# Side-chain swaps in a minibinder against TssJ

The target was the type VI secretion system lipoprotein TssJ from Caballeronia.

Target sequence: MMSKPNQMACAVLLILGLSGCGLWQATSDGATSAYQAMTDWRVKAVDVDMRARADLNPDASGHPHPVAVRVYQLKDRARFDSASFNELLHHDRSVLGRDLQASVSAVVNPGASASVSQPMQKETAFIAIAAFYRNADQAGGWKQVIAARKLPDDAPVKLTLADSKLDMESKAKAGKK

Starting binder sequence: DSEEVKKKFKELYKKLKKIYGEKVKYSVEAFIELNFLYFELEEEGFDYDVIMEMLDYYGFGLP

The two are predicted to dock like this:
């Protein structure tokens, strides 16, 4: 009684393979999510994508200008929240002190995009972003903070820069993989 | 006046060149310093064309 290849068994296996992959990718995603929770993928990188509109950072004559952006990794957000524009612009290391784990900078041109990527530091609890506009308003639209645990799992943090405002896009999980 | 603008940019660029060497033209931190000198001089009423000429001369011209 050696092997008897059964065409029905081969056809059943092929059908199961084809029909099961598409519908049960949620099961694969579930296993991936459990594995991801055990490994803490947020420790890998901080990715920030920036898109500027054409009306970015106008000077006194109304000419759009590039803006410098700093992305900070912080242990705690309180010092960043309390810091003034000039304190962050000129004295960010001393003002942020021990909260500061890492920083990276970029320049974003009007109507253009820029990206930064940096290894996430072990003690990072917050990602803080400052855009150094000519006219930083008192409402704080030039800076934003997000908790590291709220970062998108499989996408960069997306920012829109316009005029003198820094807007962080919604962190909707569904449909953005 | 135009001589004061040129002097300010020259002195700042010398400082930045000392810090960043040959990579000064590609340094975001050097851009930040030069960009805010631009805004400062514009607010003080110096001529836009002179300020832009200095940014272009040092390789930091606006797009």

Every structure and binding outcome here came from prediction, and none was measured.

## 1. F to D at position 36

The first round swapped F to D at position 36, in the binder's second helix, where the ring had packed against target F85, L89 and F132. This swap within the binding region was predicted to disfavor binding. The variant had no reliable pose, probably because a short, charged side chain suited that hydrophobic patch poorly. The starting design remained the incumbent, the best so far.

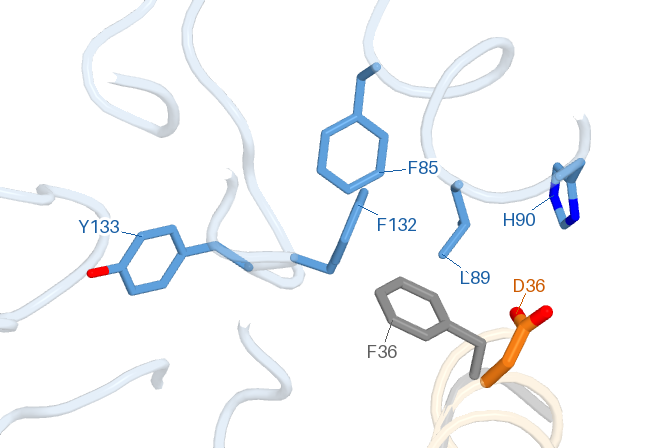
F to D at position 36 near target F85, L89 and F132, overlaid on the earlier pose, with the old side chain gray, the new one orange and target residues blue. Dashes in these pictures mark polar contacts in a single prediction; the text counts only contacts that most of the models share.

## 2. E to D at position 29

Binder E29, also in helix 2, formed a salt bridge with target R70. The binder bearing E to D at position 29 performed like the incumbent in the prediction, and the swap was not kept. D29 retained the bridge, although binder Y38 lost its hydrogen bond to target H65. In this design, the shorter acid apparently reached far enough.

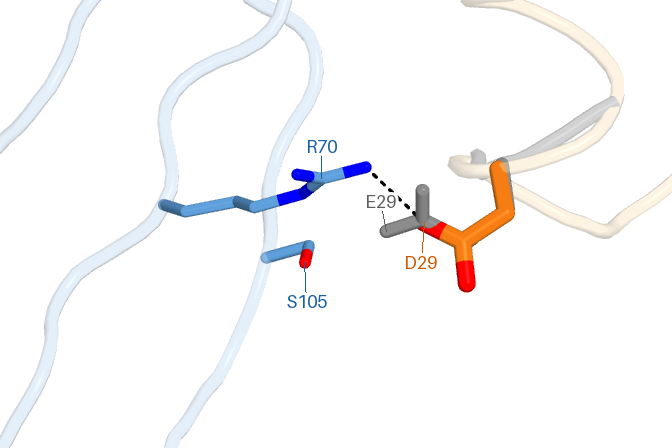
E to D at position 29 near target R70 and S105, with the old binder overlaid on the new pose.

## 3. E to K at position 4

E to K at position 4 reversed a charge in helix 1, at a residue with no lasting target contact. According to the structural model, the swap left binding essentially unaffected. K4 made no lasting contact either, so its charge probably lay too far away to matter. The incumbent stayed.

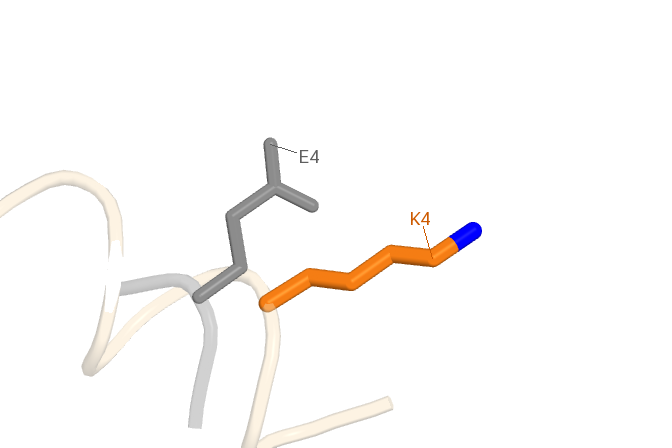
E to K at position 4, with no target residue near enough to draw.

## 4. E to V at position 29

E to V at position 29 replaced the acid paired with target R70 by a small, branched hydrocarbon. The modelled variant looked like a far worse binder than the incumbent and was dropped. It could not be placed with confidence. Since D had been tolerated, the loss of negative charge was a likely cause.

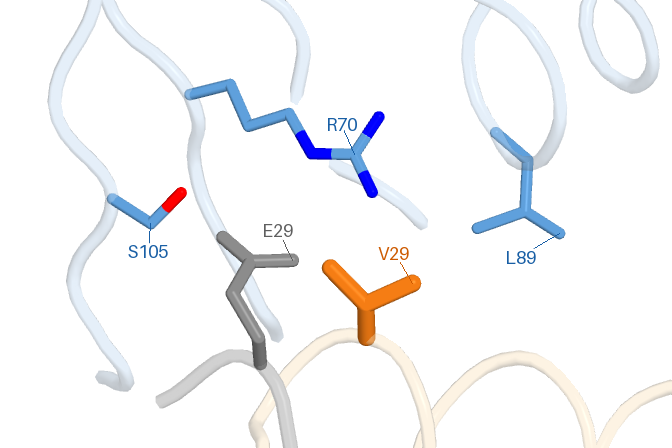
E to V at position 29 near target R70, L89 and S105.

## 5. N to R at position 35 and F to Q at position 39

This round combined N to R at position 35 with F to Q at position 39, both in helix 2. Binder N35 had only grazed target P66, while F39 lay against target D59, H65 and R134. The predicted effect on binding was negative, and neither swap was kept. No dependable pose emerged. Losing the ring or crowding in a long, positive side chain could each have hurt, and the two could not be separated.

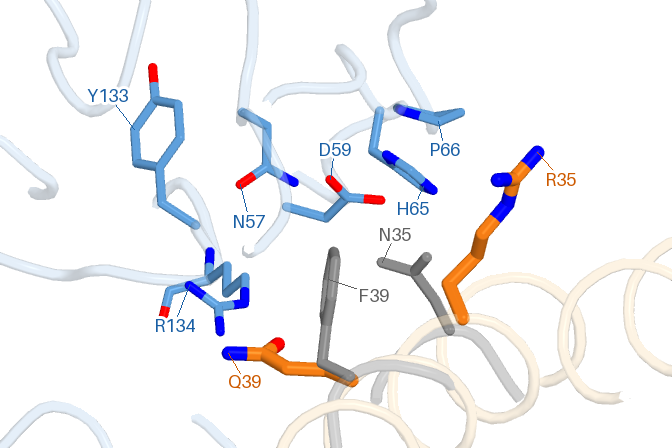
N to R at position 35 and F to Q at position 39, overlaid on the earlier pose near target D59, H65, P66 and R134.

## 6. E to H at position 42 and I to L at position 51

E to H at position 42, in helix 2, came with I to L at position 51, in helix 3. Binder E42 had touched target D59 and A60 and hydrogen bonded to the A60 backbone, bringing its negative charge close to that of D59. Binder I51 had no regular target contact. Given both swaps, the model expected greatly improved binding, and the variant became the incumbent.

H42 still rested against D59 and A60, without the hydrogen bond, and L51 stayed off the interface. Relief of the repulsion between two acids was the likeliest explanation, although neither swap was tested alone.

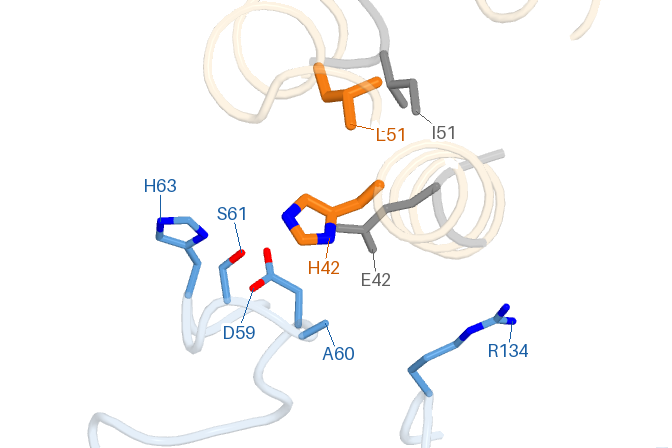
E to H at position 42 and I to L at position 51, shown with target D59, A60, S61 and H63.

## 7. E to D at position 29

E to D at position 29 was tried on the new incumbent, where E29 still paired with target R70. This time the interface swap was predicted to disfavor binding strongly, and E29 was retained. With no trustworthy pose, contacts could not explain the difference from round 2. Perhaps this binder sat in a way that needed the longer reach of E.

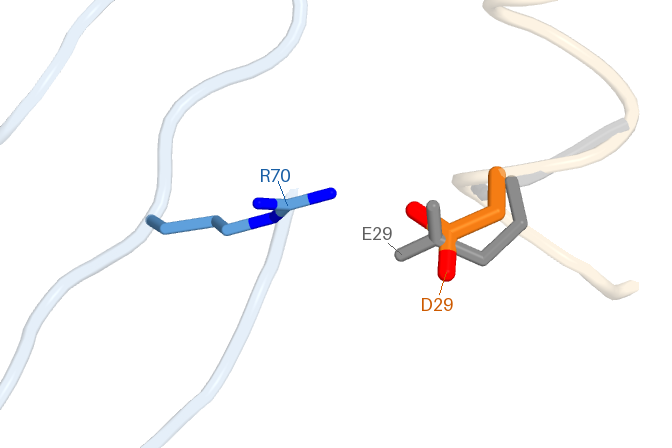
E to D at position 29 beside target R70, overlaid on the earlier pose.

## 8. F to V at position 36 and E to D at position 40

F to V at position 36 and E to D at position 40 shortened two side chains in helix 2. Binder F36 had covered target F85 and L89, whereas E40 merely brushed target R134. The binder bearing both was predicted to underperform the incumbent by a wide margin and was set aside. Its placement was uncertain. V may have been too small for the hydrophobic patch, but this round alone could not assign the loss.

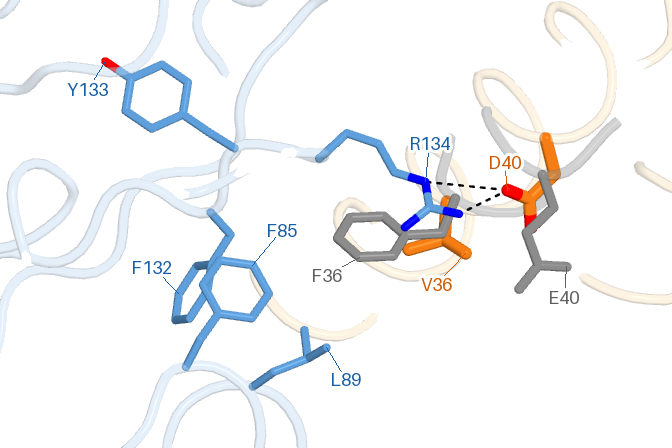
F to V at position 36 and E to D at position 40 near target F85, L89, F132 and R134.

## 9. Y to R at position 38 and F to N at position 39

Y to R at position 38 and F to N at position 39 replaced neighboring rings in helix 2. Binder Y38 had packed against and hydrogen bonded to target D59 and H65, and F39 had touched target N57, D59, H65 and R134. According to the model, the pair sharply decreased binding, so the incumbent stood. No convincing complex formed, plausibly because this target loop needed broad aromatic surfaces to rest on. Each swap's share was unknown.

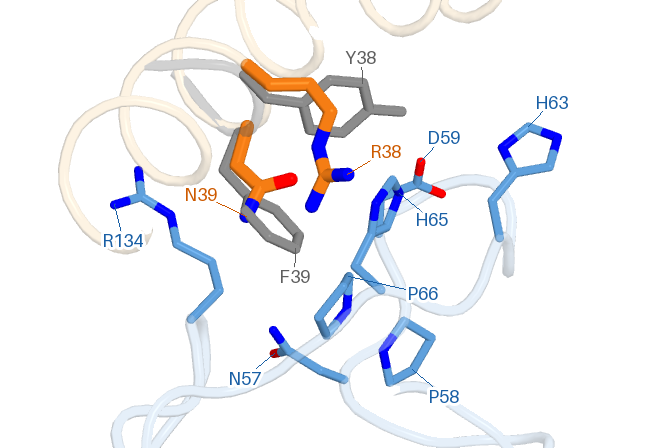
Y to R at position 38 and F to N at position 39, overlaid on the earlier pose near target N57, D59, H65 and R134.

## 10. F to Y at position 36

F to Y at position 36 added a hydroxyl to the ring that lay against target F85 and L89. In the prediction, the variant looked like a much worse binder than the incumbent, and it was discarded.

Y36 kept both contacts and gained a hydrogen bond to the backbone of target Y133, while binder P63 lost contact with target N109. These changes did not readily explain so large a drop. Fitting a polar group into a snug, nonpolar site may have shifted the binder, at a cost the new bond did not repay.

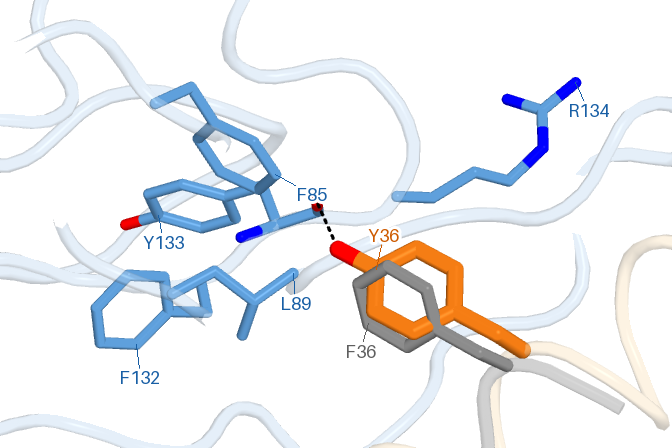
F to Y at position 36 near target F85, L89, F132 and Y133.

## 11. Y to N at position 38

Y to N at position 38 put a small amide in place of the ring that had packed against and hydrogen bonded to target D59 and H65. The computed effect on binding was strongly negative, and Y38 stayed. The variant lacked a reliable pose. Although N can form hydrogen bonds, it probably offered neither the reach nor the flat surface of Y.

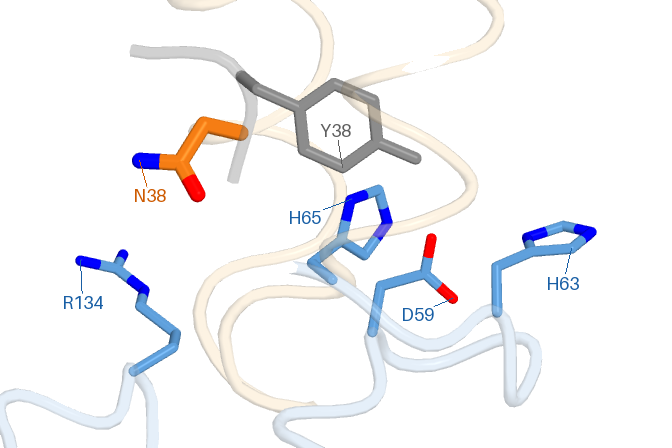
Y to N at position 38, overlaid on the earlier pose near target D59, H63 and H65.

## 12. E to D at position 40

E to D at position 40 was now made alone, shortening the acid that had lightly touched target R134. Given this swap, the model expected improved binding, and D40 was carried forward. It made no persistent target contact in this structure, so the contacts left the gain unexplained. The result did point to V36 as the likely source of the loss in round 8.

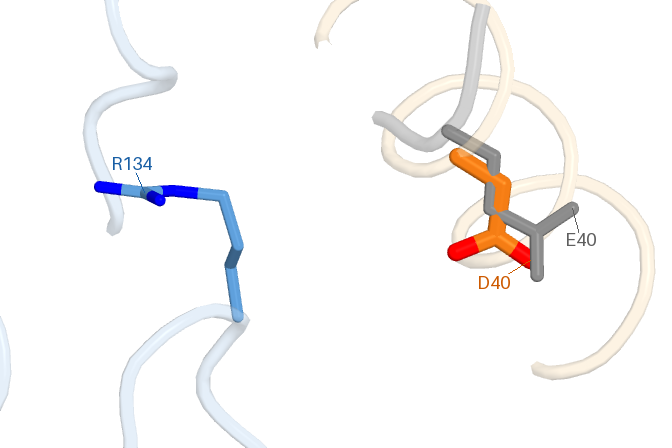
E to D at position 40 beside target R134.

## 13. E to V at position 29

E to V at position 29 was repeated on the incumbent carrying D40, in which E29 still formed a salt bridge with target R70. This swap in the binding region was predicted to disfavor binding heavily and was not adopted. Again no credible pose was found. The same result in two designs strengthened the inference that R70 needed an acidic partner.

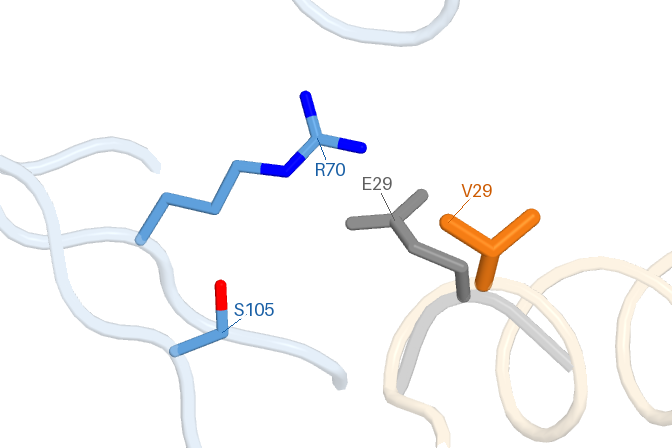
E to V at position 29, overlaid on the earlier pose near target R70 and S105.

## 14. L to F at position 34

L to F at position 34 enlarged a helix 2 residue that had no consistent target contact. The binder bearing it outperformed the incumbent in the prediction and took its place.

F34 also stayed off the target, but binder N35 gained a hydrogen bond to the backbone of target P66, and binder H42 lost a contact with target S61. The benefit was probably indirect, perhaps through internal packing that adjusted how helix 2 met the target.

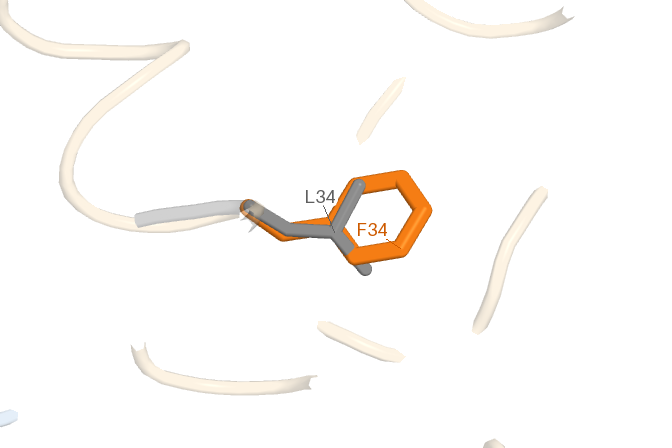
L to F at position 34, with no target residue close enough to show.

## 15. H to I at position 42

H to I at position 42 put an aliphatic side chain where H had leaned on target D59 and A60. According to the structural model, binding was about unchanged, and H42 was kept. I42 only skimmed D59, while binder F39 gained packing against target P58 and binder Y38 lost its packing against D59. That two such different residues served similarly suggested that avoiding negative charge mattered more here than any particular contact.

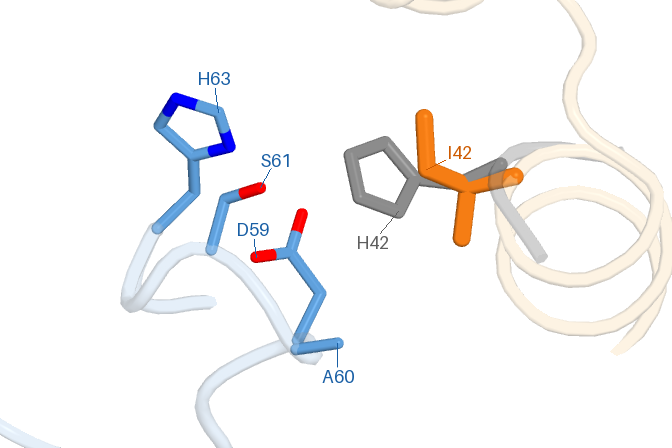
H to I at position 42 near target D59, A60, S61 and H63.

## 16. F to A at position 31 and M to S at position 52

F to A at position 31, in helix 2, was paired with M to S at position 52, in helix 3. Binder F31 had spread across target P66, V67, A68 and V107, while M52 scarcely reached target H65. The modelled variant looked like a far worse binder than the incumbent and was rejected. It could not be placed reliably. Losing the ring's hydrophobic packing seemed the likelier cause, though a contribution from S52 could not be excluded.

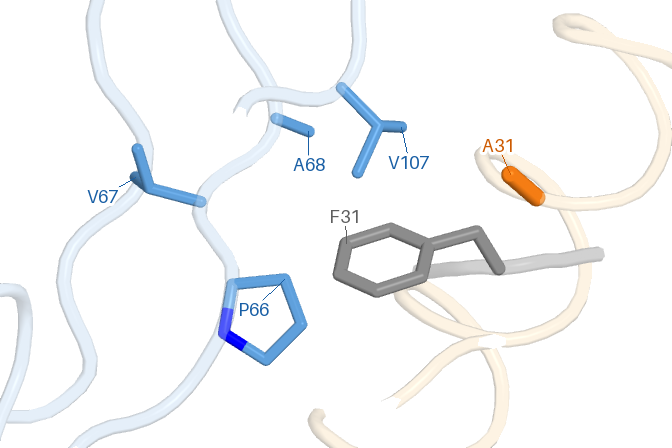
F to A at position 31 near target P66, V67, A68 and V107.

## What the predictions favored

The best design came from round 14, and its predicted binding was far better than that of the start. It carried L to F at position 34, E to D at position 40, E to H at position 42 and I to L at position 51.

Final binder sequence: DSEEVKKKFKELYKKLKKIYGEKVKYSVEAFIEFNFLYFDLHEEGFDYDVLMEMLDYYGFGLP

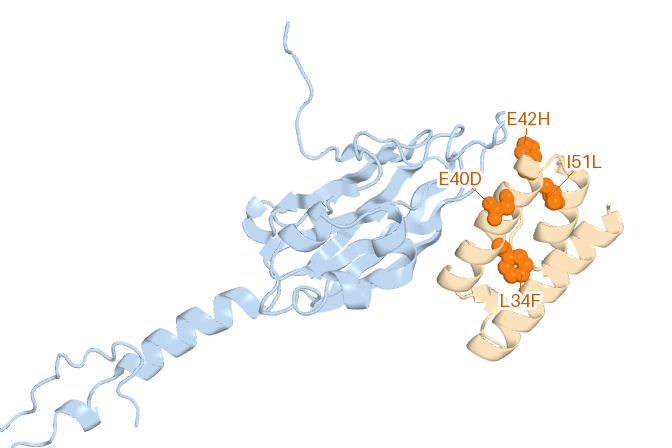
The whole final complex, with the target pale blue, the binder pale orange and side chains that differ from the start as orange spheres.

Helix 2 carried most of this confidently modelled interface. The predictions favored nonpolar rings on the target's hydrophobic patches: F31 against P66, V67, A68 and V107, and F36 against F85 and L89. They also favored aromatic Y38 and F39 along the target loop bearing D59 and H65, with Y38 supplying hydrogen bonds. The evidence was firmer for positions 36 and 38, since 31 and 39 were changed only in paired swaps. Binder V28, I32, Y48, L62 and P63 added packing but were never varied.

The favored charges complemented the target's. Position 29 needed an acid facing target R70, with E more dependable than D. Binder D40 and E43 both formed salt bridges with target R134 in the final model, although D40 had shown none when introduced. Position 42 appeared to suit an uncharged residue, and F at position 34 seemed to help from outside the interface.

Overall, the predictions favored binders that avoided a small or polar side chain at position 36, even Y, that kept the other interface rings and the charge at position 29, and that placed no acid beside target D59.